The target was arsenate reductase from Weissella: MPITIYSFSHRSSALNALKAVIDFFERNQLPYEVVQLKDSSALPIEVTTMRQICAAEDPEATIYKNPRGMSIDDWTIRDVIAAPNKALKSPLTVEYDENNNVKRVMAGINEDMLGMFILQKQRKIELEKLISAEHTLNLNE

The starting antibody Fv, numbered sequentially along each chain: VH: QVQLVQSGAEVKKPGASVKVSCKASGYTFTDYNINWVRQAPGQGLEWMGEIDPEDGEPYYDEKFQGRVTMTRDTSISTAYMELSRLRSDDTAVYYCARLYEDYYDTLAYWGQGTTVTVSS VL: DIQMTQSPSFLSASVGDRVTITCRASQSINEFLAWYQQKPEKAPKRLIYKASTLQSGVPSRFSGSGSGTEFTLTISSLQPEDFATYYCQQSYSNKLTFGQGTKLEIK

Computed backbone of the complex, before any changes:
């Protein structure tokens, strides 16, 4: 599953968090890519992707910088697209499914959610071993 | 066209203070921290600290804690570094610098340097 | 704090020579290391970042290698304009620290 780490900020605290997330993926040999916002005025992400990020399951609105009792309706998709560095926490880790749709979002450092990627990798490896073993048995028959 | 332009050379006596300015242009000033690095004559580069221009929050190297004050004025896109209780070993060229646009945290844009001479 | 130890502090070499400068970190910094060139009375200029990625416009005779705690800068064939002081810098933490420098002089 493709994983993209979006970085919307060049502030030291956000860049430190980004390096910690990168370190986690590197230590655990998890594939990822990083997309860095270079200019606060530039549109950094496809509109359809941003809509999916905002629609992703996040019941406590954890990806937003100022969620103080606000529902997602207080943050229109247009406002988020116009200024992701003001609306969204950085870094933002996004997992995509096989069809490049947004599957999961994670803001900043979250060890429980980062641990989920390790478990998914392990389950994928075990499934591939089972499929290969079944294929080998069928060929020997 | 990222540019960092610093104030001119200063001569100070021991015990005085110096305030160096760094005017930024060619980018959105509040998007990047301003770092301060100094270099004594014949010596290496020494990182002093940085300031977040959005909220004015500084982070200092322990060596300078208590003597350095970093501030900014967002209305004129200018950062300041003030060093107090100057000693002769504070004689150095003082640079402001900004990170490159990637995430590797390397100083790609440097001011021209401000020579500060502390002599009795 | 991450300490950066650079060697040698001083290097004398001739045009055409191959030189290697090393930099060691007190802890793993992954690939978050940069190399700078500084000429007299000028600000430092970034040559290499991410340990081995050459800055645009830097000649290909410059190369960097390493990860973790040990890194090298190599100049494959010195040119007259390469006589300068070279610094490594870790960028793993927001407290940026530099090596003490290597002064490269003409023999």
């Amino acid at each position: 599953m493709p994983i993209t780490i979006y970085s919307f900020s060049h502030r030291s605290s956000a860049l430190n968090a980004l390096k910690a997330v990168i370190d986690f993926f590197e230590r655990n040999q998890l594939p990822y890519e990083v997309v860095q916002l270079k200019d606060s005025s530039a549109l950094p992400i496809e509109v359809t992707t941003m809509r999916q990020i905002c629609a992703a399951e996040d019941p406590e609105a954890t990806i937003y910088k100022n969620p103080r009792g606000m529902s997602i309706d207080d943050w229109t998709i247009r406002d988020v697209i116009a200024a992701p560095n003001k609306a969204l926490k950085s870094p933002l880790t996004v997992e995509y499914d096989e069809n490049n749709n947004v599957k999961r979002v994670m803001a900043g450092i979250n060890e429980d959610m980062l641990g989920m990627f390790i478990l998914q990798k392990q389950r994928k490896i075990e499934l591939e071993k089972l499929i290969s073993a079944e294929h080998t048995l069928n060929l020997n028959e | 066209q990222v540019q960092l332009v610093q104030s001119g050379a200063e001569v100070k006596k021991p015990g005085a203070s110096v305030k160096v300015s760094c005017k930024a242009s060619g980018y959105t000033f509040t998007d990047y921290n301003i770092n301060w690095v100094r270099q004594a004559p014949g010596q290496g580069l020494e990182w002093m600290g940085e300031i977040d221009p959005e909220d004015g929050e500084p982070y200092y190297d322990e060596k300078f804690q208590g003597r350095v004050t970093m501030t900014r004025d967002t209305s004129i896109s200018t950062a300041y570094m003030e060093l107090s209780r100057l000693r002769s070993d504070d004689t150095a060229v003082y640079y402001c610098a900004r990170l490159y646009e990637d995430y590797y945290d390397t100083l790609a844009y440097w001011g021209q340097g401000t020579t500060v001479t502390v002599s009795s | 704090d991450i300490q950066m130890t650079q060697s040698p502090s001083f290097l004398s070499a001739s045009v055409g020579d191959r030189v290697t400068i090393t930099c060691r970190a007190s802890q793993s910094i992954n690939e978050f290391l940069a190399w700078y060139q500084q000429k007299p009375e000028k600000a430092p200029k970034r040559l290499i970042y991410k340990a081995s990625t050459l800055q645009s416009g830097v000649p290909s005779r410059f190369s960097g290698s390493g990860s973790g705690t040990e890194f090298t800068l190599t100049i494959s064939s010195l040119q007259p304009e390469d006589f300068a002081t070279y610094y490594c810098q870790q960028s793993y933490s927001n407290k940026l620290t530099f090596g003490q420098g290597t002064k490269l002089e003409i023999k």

All structures and effects were computed, and none was measured by experiment.

The first trial put lysine in place of light-chain Asn30 and glycine in place of light-chain Ser91. The predicted hold on the target became far tighter. In CDR-L1, Asn30 had hydrogen-bonded to target Asp23, whereas the longer, positive lysine formed salt bridges with Asp23 and Glu26 on that helix. In CDR-L3, glycine kept the backbone hydrogen bond to target Lys19, and light-chain Ser93 gained one, although some packing against target Leu15 and Asp23 was lost. The trial did not separate the mutations, and both entered the baseline, the best design so far.

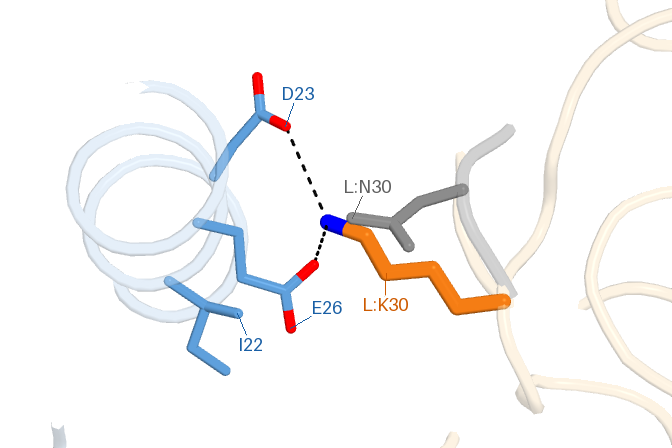
Lysine in place of light-chain Asn30 near target Asp23 and Glu26, with the old side chain gray, the new one orange and target residues blue. Here and below, any dashes link polar atoms that lie close in one sampled model; the discussion ignores those that don't recur across predictions.

Predicted binding worsened with asparagine in place of heavy-chain Asp31. This CDR-H1 aspartate had hydrogen-bonded to target Ser40 and Asn85 and formed a salt bridge with target Lys86. The neutral amide engaged target Asp39 instead, and heavy-chain Glu101 lost its packing against target Lys38. The two side chains are similar in size, so charge probably mattered. Asp31 stayed.

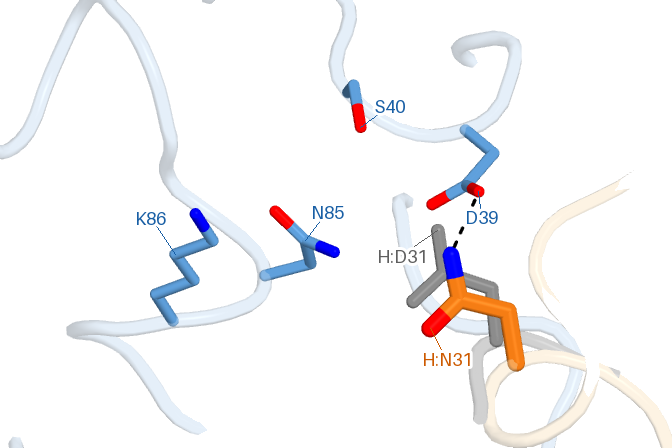
Asparagine in place of heavy-chain Asp31, with target Asp39, Ser40, Asn85 and Lys86.

Against the baseline, glycine in place of heavy-chain Asn33 with arginine in place of light-chain Ser93 was predicted to bind about equally well. Glycine gave up hydrogen bonding to target Ser12, while arginine exchanged a backbone hydrogen bond to target Lys19 for a salt bridge with target Asp23. Gains and losses may have cancelled, or each may have been small. Neither mutation was kept.

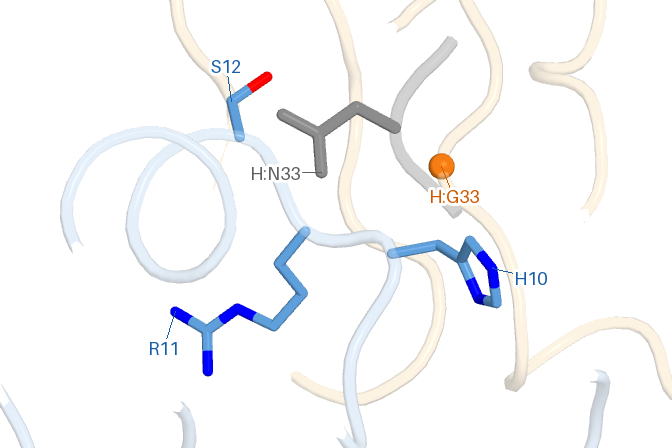
Glycine in place of heavy-chain Asn33, with target His10, Arg11 and Ser12.

The model suggested that tyrosine in place of heavy-chain Asp31 with threonine in place of light-chain Ser93 left affinity far lower. Asp31 had made polar contacts with target Ser40, Asn85 and Lys86, and the Ser93 backbone had bonded to target Lys19. The variant could not be placed reliably, so no new contacts explained the drop. The baseline stood.

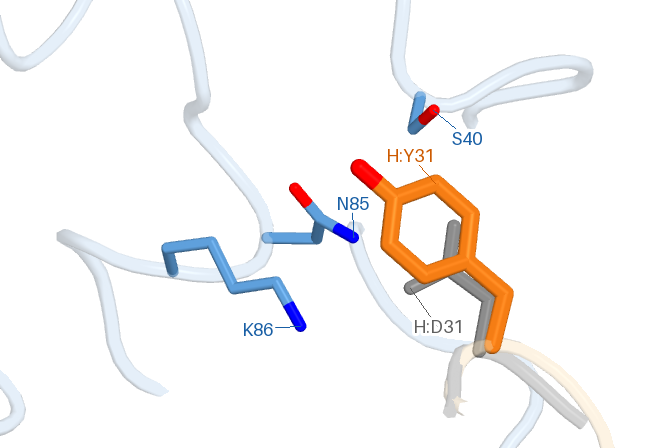
Tyrosine in place of heavy-chain Asp31, laid onto the baseline's pose beside target Ser40, Asn85 and Lys86.

Alanine in place of heavy-chain Asp52 greatly weakened predicted affinity. This CDR-H2 aspartate had lain against target Arg11 and formed a salt bridge with it, whereas alanine hardly reached it. Heavy-chain Glu54 also lost its packing there, suggesting that Asp52 both paired with the arginine and held it for its neighbor. Asp52 was retained.

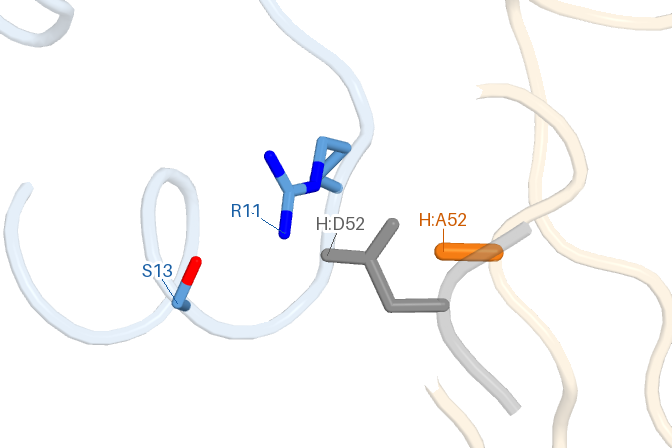
Alanine in place of heavy-chain Asp52, with target Arg11 and Ser13.

The next change was serine in place of heavy-chain Asp105, and the computed hold on the target tightened. At this CDR-H3 position, a salt bridge with target Lys19 became a hydrogen bond. The backbones of light-chain Tyr92 and Ser93 let go of that lysine, and heavy-chain Glu101 lost packing against target Lys38. These contacts did not explain the gain, though a small neutral hydroxyl may cost less to bury than a carboxylate. Ser105 joined the baseline.

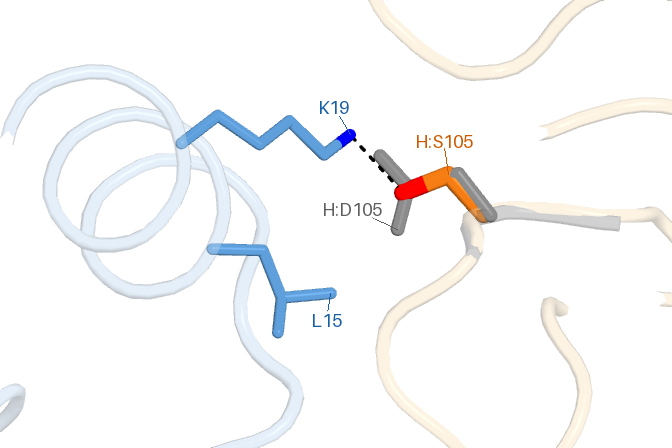
Serine in place of heavy-chain Asp105, with target Leu15 and Lys19.

With glutamine in place of light-chain Phe32, modelled binding worsened. The CDR-L1 ring had rested against target Lys19, which glutamine only grazed. Lysine has a long hydrocarbon stem beneath its charge, and a flat nonpolar face probably covered it better than a flexible amide. Phe32 stayed.

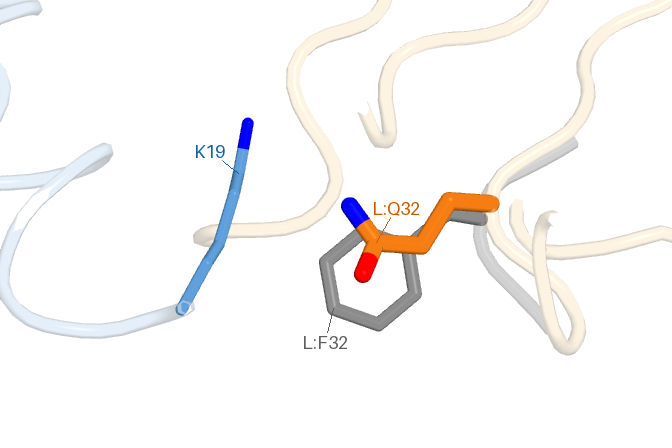
Glutamine in place of light-chain Phe32, with target Lys19.

Lysine in place of heavy-chain Tyr32 with glutamine in place of heavy-chain Glu54 was predicted to make a far poorer binder than the baseline. Tyr32 had packed against and hydrogen-bonded to target His10, while Glu54 had formed a salt bridge with target Arg11. Both mutations made the binder more positive beside a basic loop, a plausible penalty, but no dependable complex emerged to show it. Both were dropped.

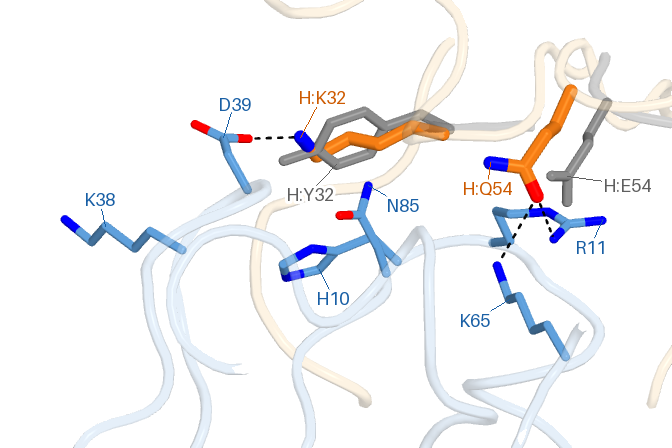
Lysine in place of heavy-chain Tyr32 and glutamine in place of heavy-chain Glu54, with target residues including His10, Arg11 and Lys38.

The model suggested that aspartate in place of heavy-chain Glu54 left affinity about where it was. The shorter acid preserved both the packing and the salt bridge with target Arg11, so the exact length seemed unimportant. The baseline kept Glu54.

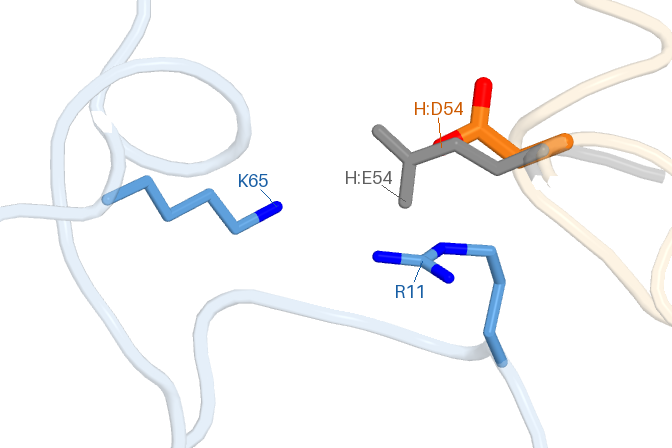
Aspartate in place of heavy-chain Glu54, with target Arg11 and Lys65.

Aspartate in place of heavy-chain Asn33 left predicted affinity essentially as it stood. The new residue still sat against target Ser12 and hydrogen-bonded to its backbone, but lost the bond to its side chain. The similar shape apparently sufficed, with no net benefit from the charge. Asn33 remained.

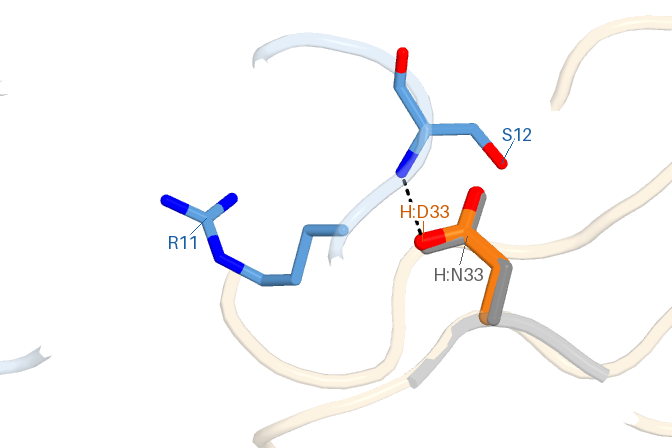
Aspartate in place of heavy-chain Asn33, with target Arg11 and Ser12.

Asparagine in place of light-chain Lys30 restored the starting residue, and the predicted hold was neither clearly tighter nor looser. A hydrogen bond to target Glu26 replaced the salt bridge. Charge thus seemed dispensable here, hinting that light-chain Gly91 had mattered more in the first trial, although the baseline had since acquired heavy-chain Ser105. Lys30 stayed.

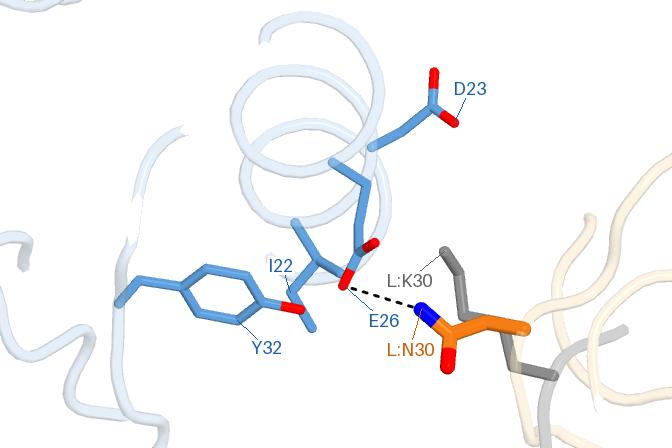
Asparagine in place of light-chain Lys30, with target Ile22, Asp23, Glu26 and Tyr32.

With leucine in place of heavy-chain Asn33 and glutamate in place of light-chain Gly91, predicted binding worsened sharply. Leucine's side chain could not reproduce the hydrogen bonding to target Ser12, and glutamate added bulk and charge where the binder's backbone had met target Lys19. Either could have been responsible, since the model found no convincing bound arrangement. Neither was kept.

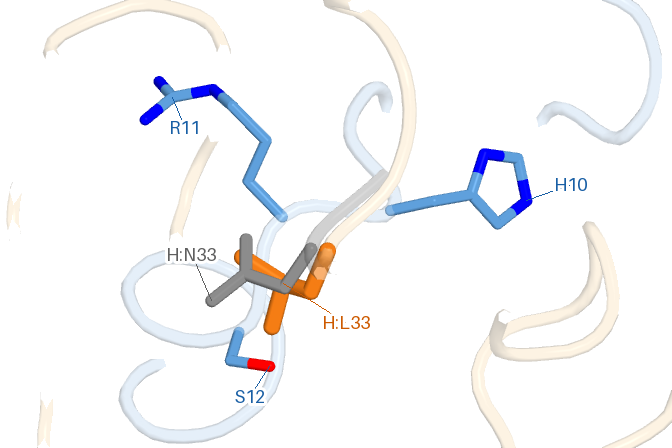
Leucine in place of heavy-chain Asn33, laid onto the baseline's pose beside target His10, Arg11 and Ser12.

Against the baseline, threonine in place of heavy-chain Tyr32 with glycine in place of heavy-chain Ser105 was predicted to give a much poorer binder. The pair removed the ring that had met target His10 and the hydroxyl beside target Lys19. The resulting pose was too uncertain to interpret, and the loss could not be assigned to either mutation. The baseline stood.

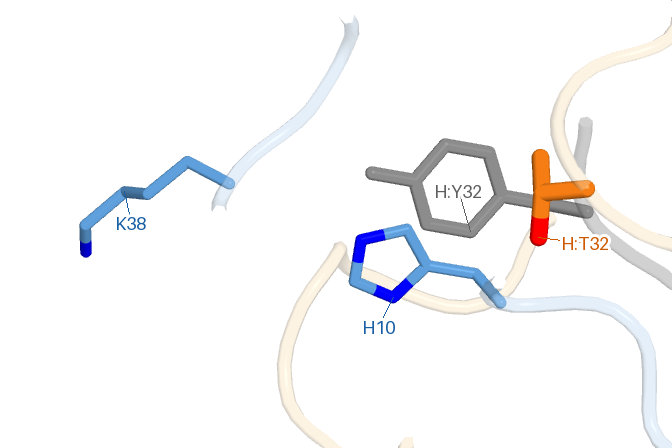
Threonine in place of heavy-chain Tyr32, with target His10 and Lys38.

In the model, aspartate in place of heavy-chain Glu54 with tyrosine in place of heavy-chain Glu101 left affinity roughly where it was. Asp54 again paired with target Arg11. In CDR-H3, Tyr101 kept the backbone hydrogen bond to target His10, added another to target Gln36 and leaned on target Lys38. The extra contacts brought no evident benefit, and neither mutation was carried forward.

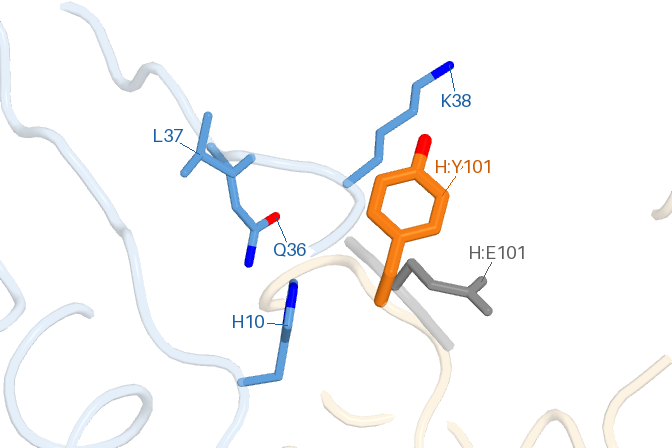
Tyrosine in place of heavy-chain Glu101, with target His10, Gln36, Leu37 and Lys38.

Proline in place of heavy-chain Asp52 severely weakened computed affinity. The salt bridge with target Arg11 vanished, and proline made no lasting target contact. Heavy-chain Glu54 lost packing against Arg11, and hydrogen bonds broke between heavy-chain Asn33 and the target Ser12 backbone and between light-chain Asn94 and target Asn16. Proline may have distorted the loop, but the similar result with alanine pointed to the missing carboxylate. Asp52 stayed.

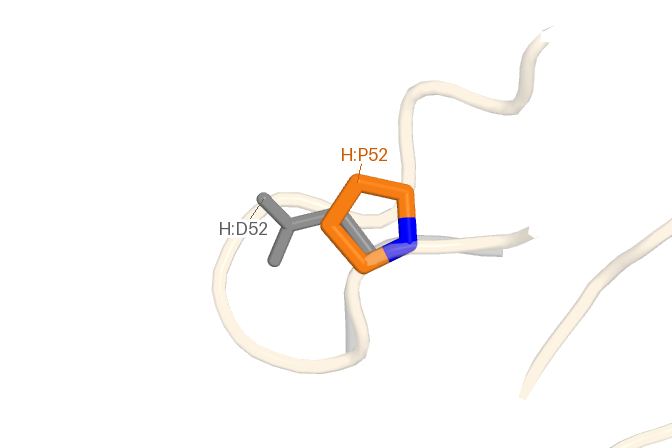
Proline in place of heavy-chain Asp52, with the baseline laid onto the new pose and no target residue near enough to draw.

Binding with proline in place of heavy-chain Ser105 was predicted to worsen. Proline only brushed target Lys19, to which serine had hydrogen-bonded, and heavy-chain Glu101 lost its backbone bond to target His10. Renewed backbone bonds from light-chain Tyr92 and Ser93 to Lys19 apparently did not compensate for the missing hydroxyl or the stiffer loop. Ser105 remained.

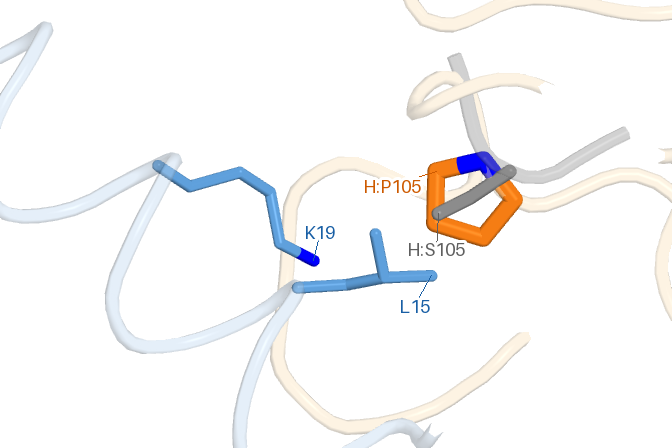
Proline in place of heavy-chain Ser105, with target Leu15 and Lys19.

Phenylalanine in place of light-chain Tyr92 was predicted to leave the binder about level with the baseline. Removing the hydroxyl cost a hydrogen bond to target Asp23, but the ring settled against target Lys19 and Asp23, and light-chain Lys30 also packed against Asp23. Packing may have offset the polar loss. Tyr92 was kept.

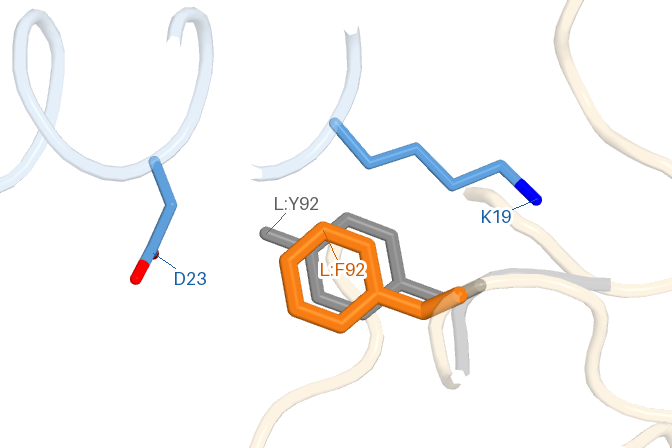
Phenylalanine in place of light-chain Tyr92, with target Lys19 and Asp23.

The best design carried light-chain Lys30 and Gly91 and heavy-chain Ser105. Its interface was modelled with confidence, and it was predicted to bind far better than the start.

Final sequence: VH: QVQLVQSGAEVKKPGASVKVSCKASGYTFTDYNINWVRQAPGQGLEWMGEIDPEDGEPYYDEKFQGRVTMTRDTSISTAYMELSRLRSDDTAVYYCARLYEDYYSTLAYWGQGTTVTVSS VL: DIQMTQSPSFLSASVGDRVTITCRASQSIKEFLAWYQQKPEKAPKRLIYKASTLQSGVPSRFSGSGSGTEFTLTISSLQPEDFATYYCQQGYSNKLTFGQGTKLEIK

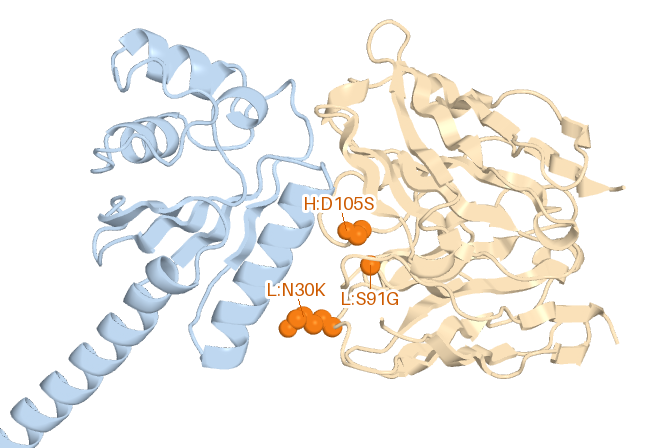
The final complex, with the target pale blue, the binder pale orange and side chains that differ from the start as orange spheres.

The predictions favored an acidic CDR-H2 facing target Arg11, above all heavy-chain Asp52, with either acid at position 54. They also favored heavy-chain Asp31 near target Ser40 and, on the evidence of paired mutations only, heavy-chain Tyr32 against target His10. Heavy-chain Asn33 met target Ser12, and aspartate served about as well. Heavy-chain Tyr103 lay against target Leu18, Ile22, Val34 and Gln36, heavy-chain Glu50 bonded to target Ser12, and light-chain Asn94 to target Asn16, but none of these was varied.

Around target Lys19, the predictions favored an aromatic ring at light-chain 32, a small neutral hydroxyl at heavy-chain 105 and probably glycine at light-chain 91. Light-chain 30 and 92 and heavy-chain 101 tolerated the alternatives tried. The changes to avoid were removing the acid at heavy-chain 52 or 31, replacing light-chain Phe32 with a polar amide, and putting proline at heavy-chain 105. Leucine at heavy-chain 33 and glutamate at light-chain 91 were disfavored as a pair.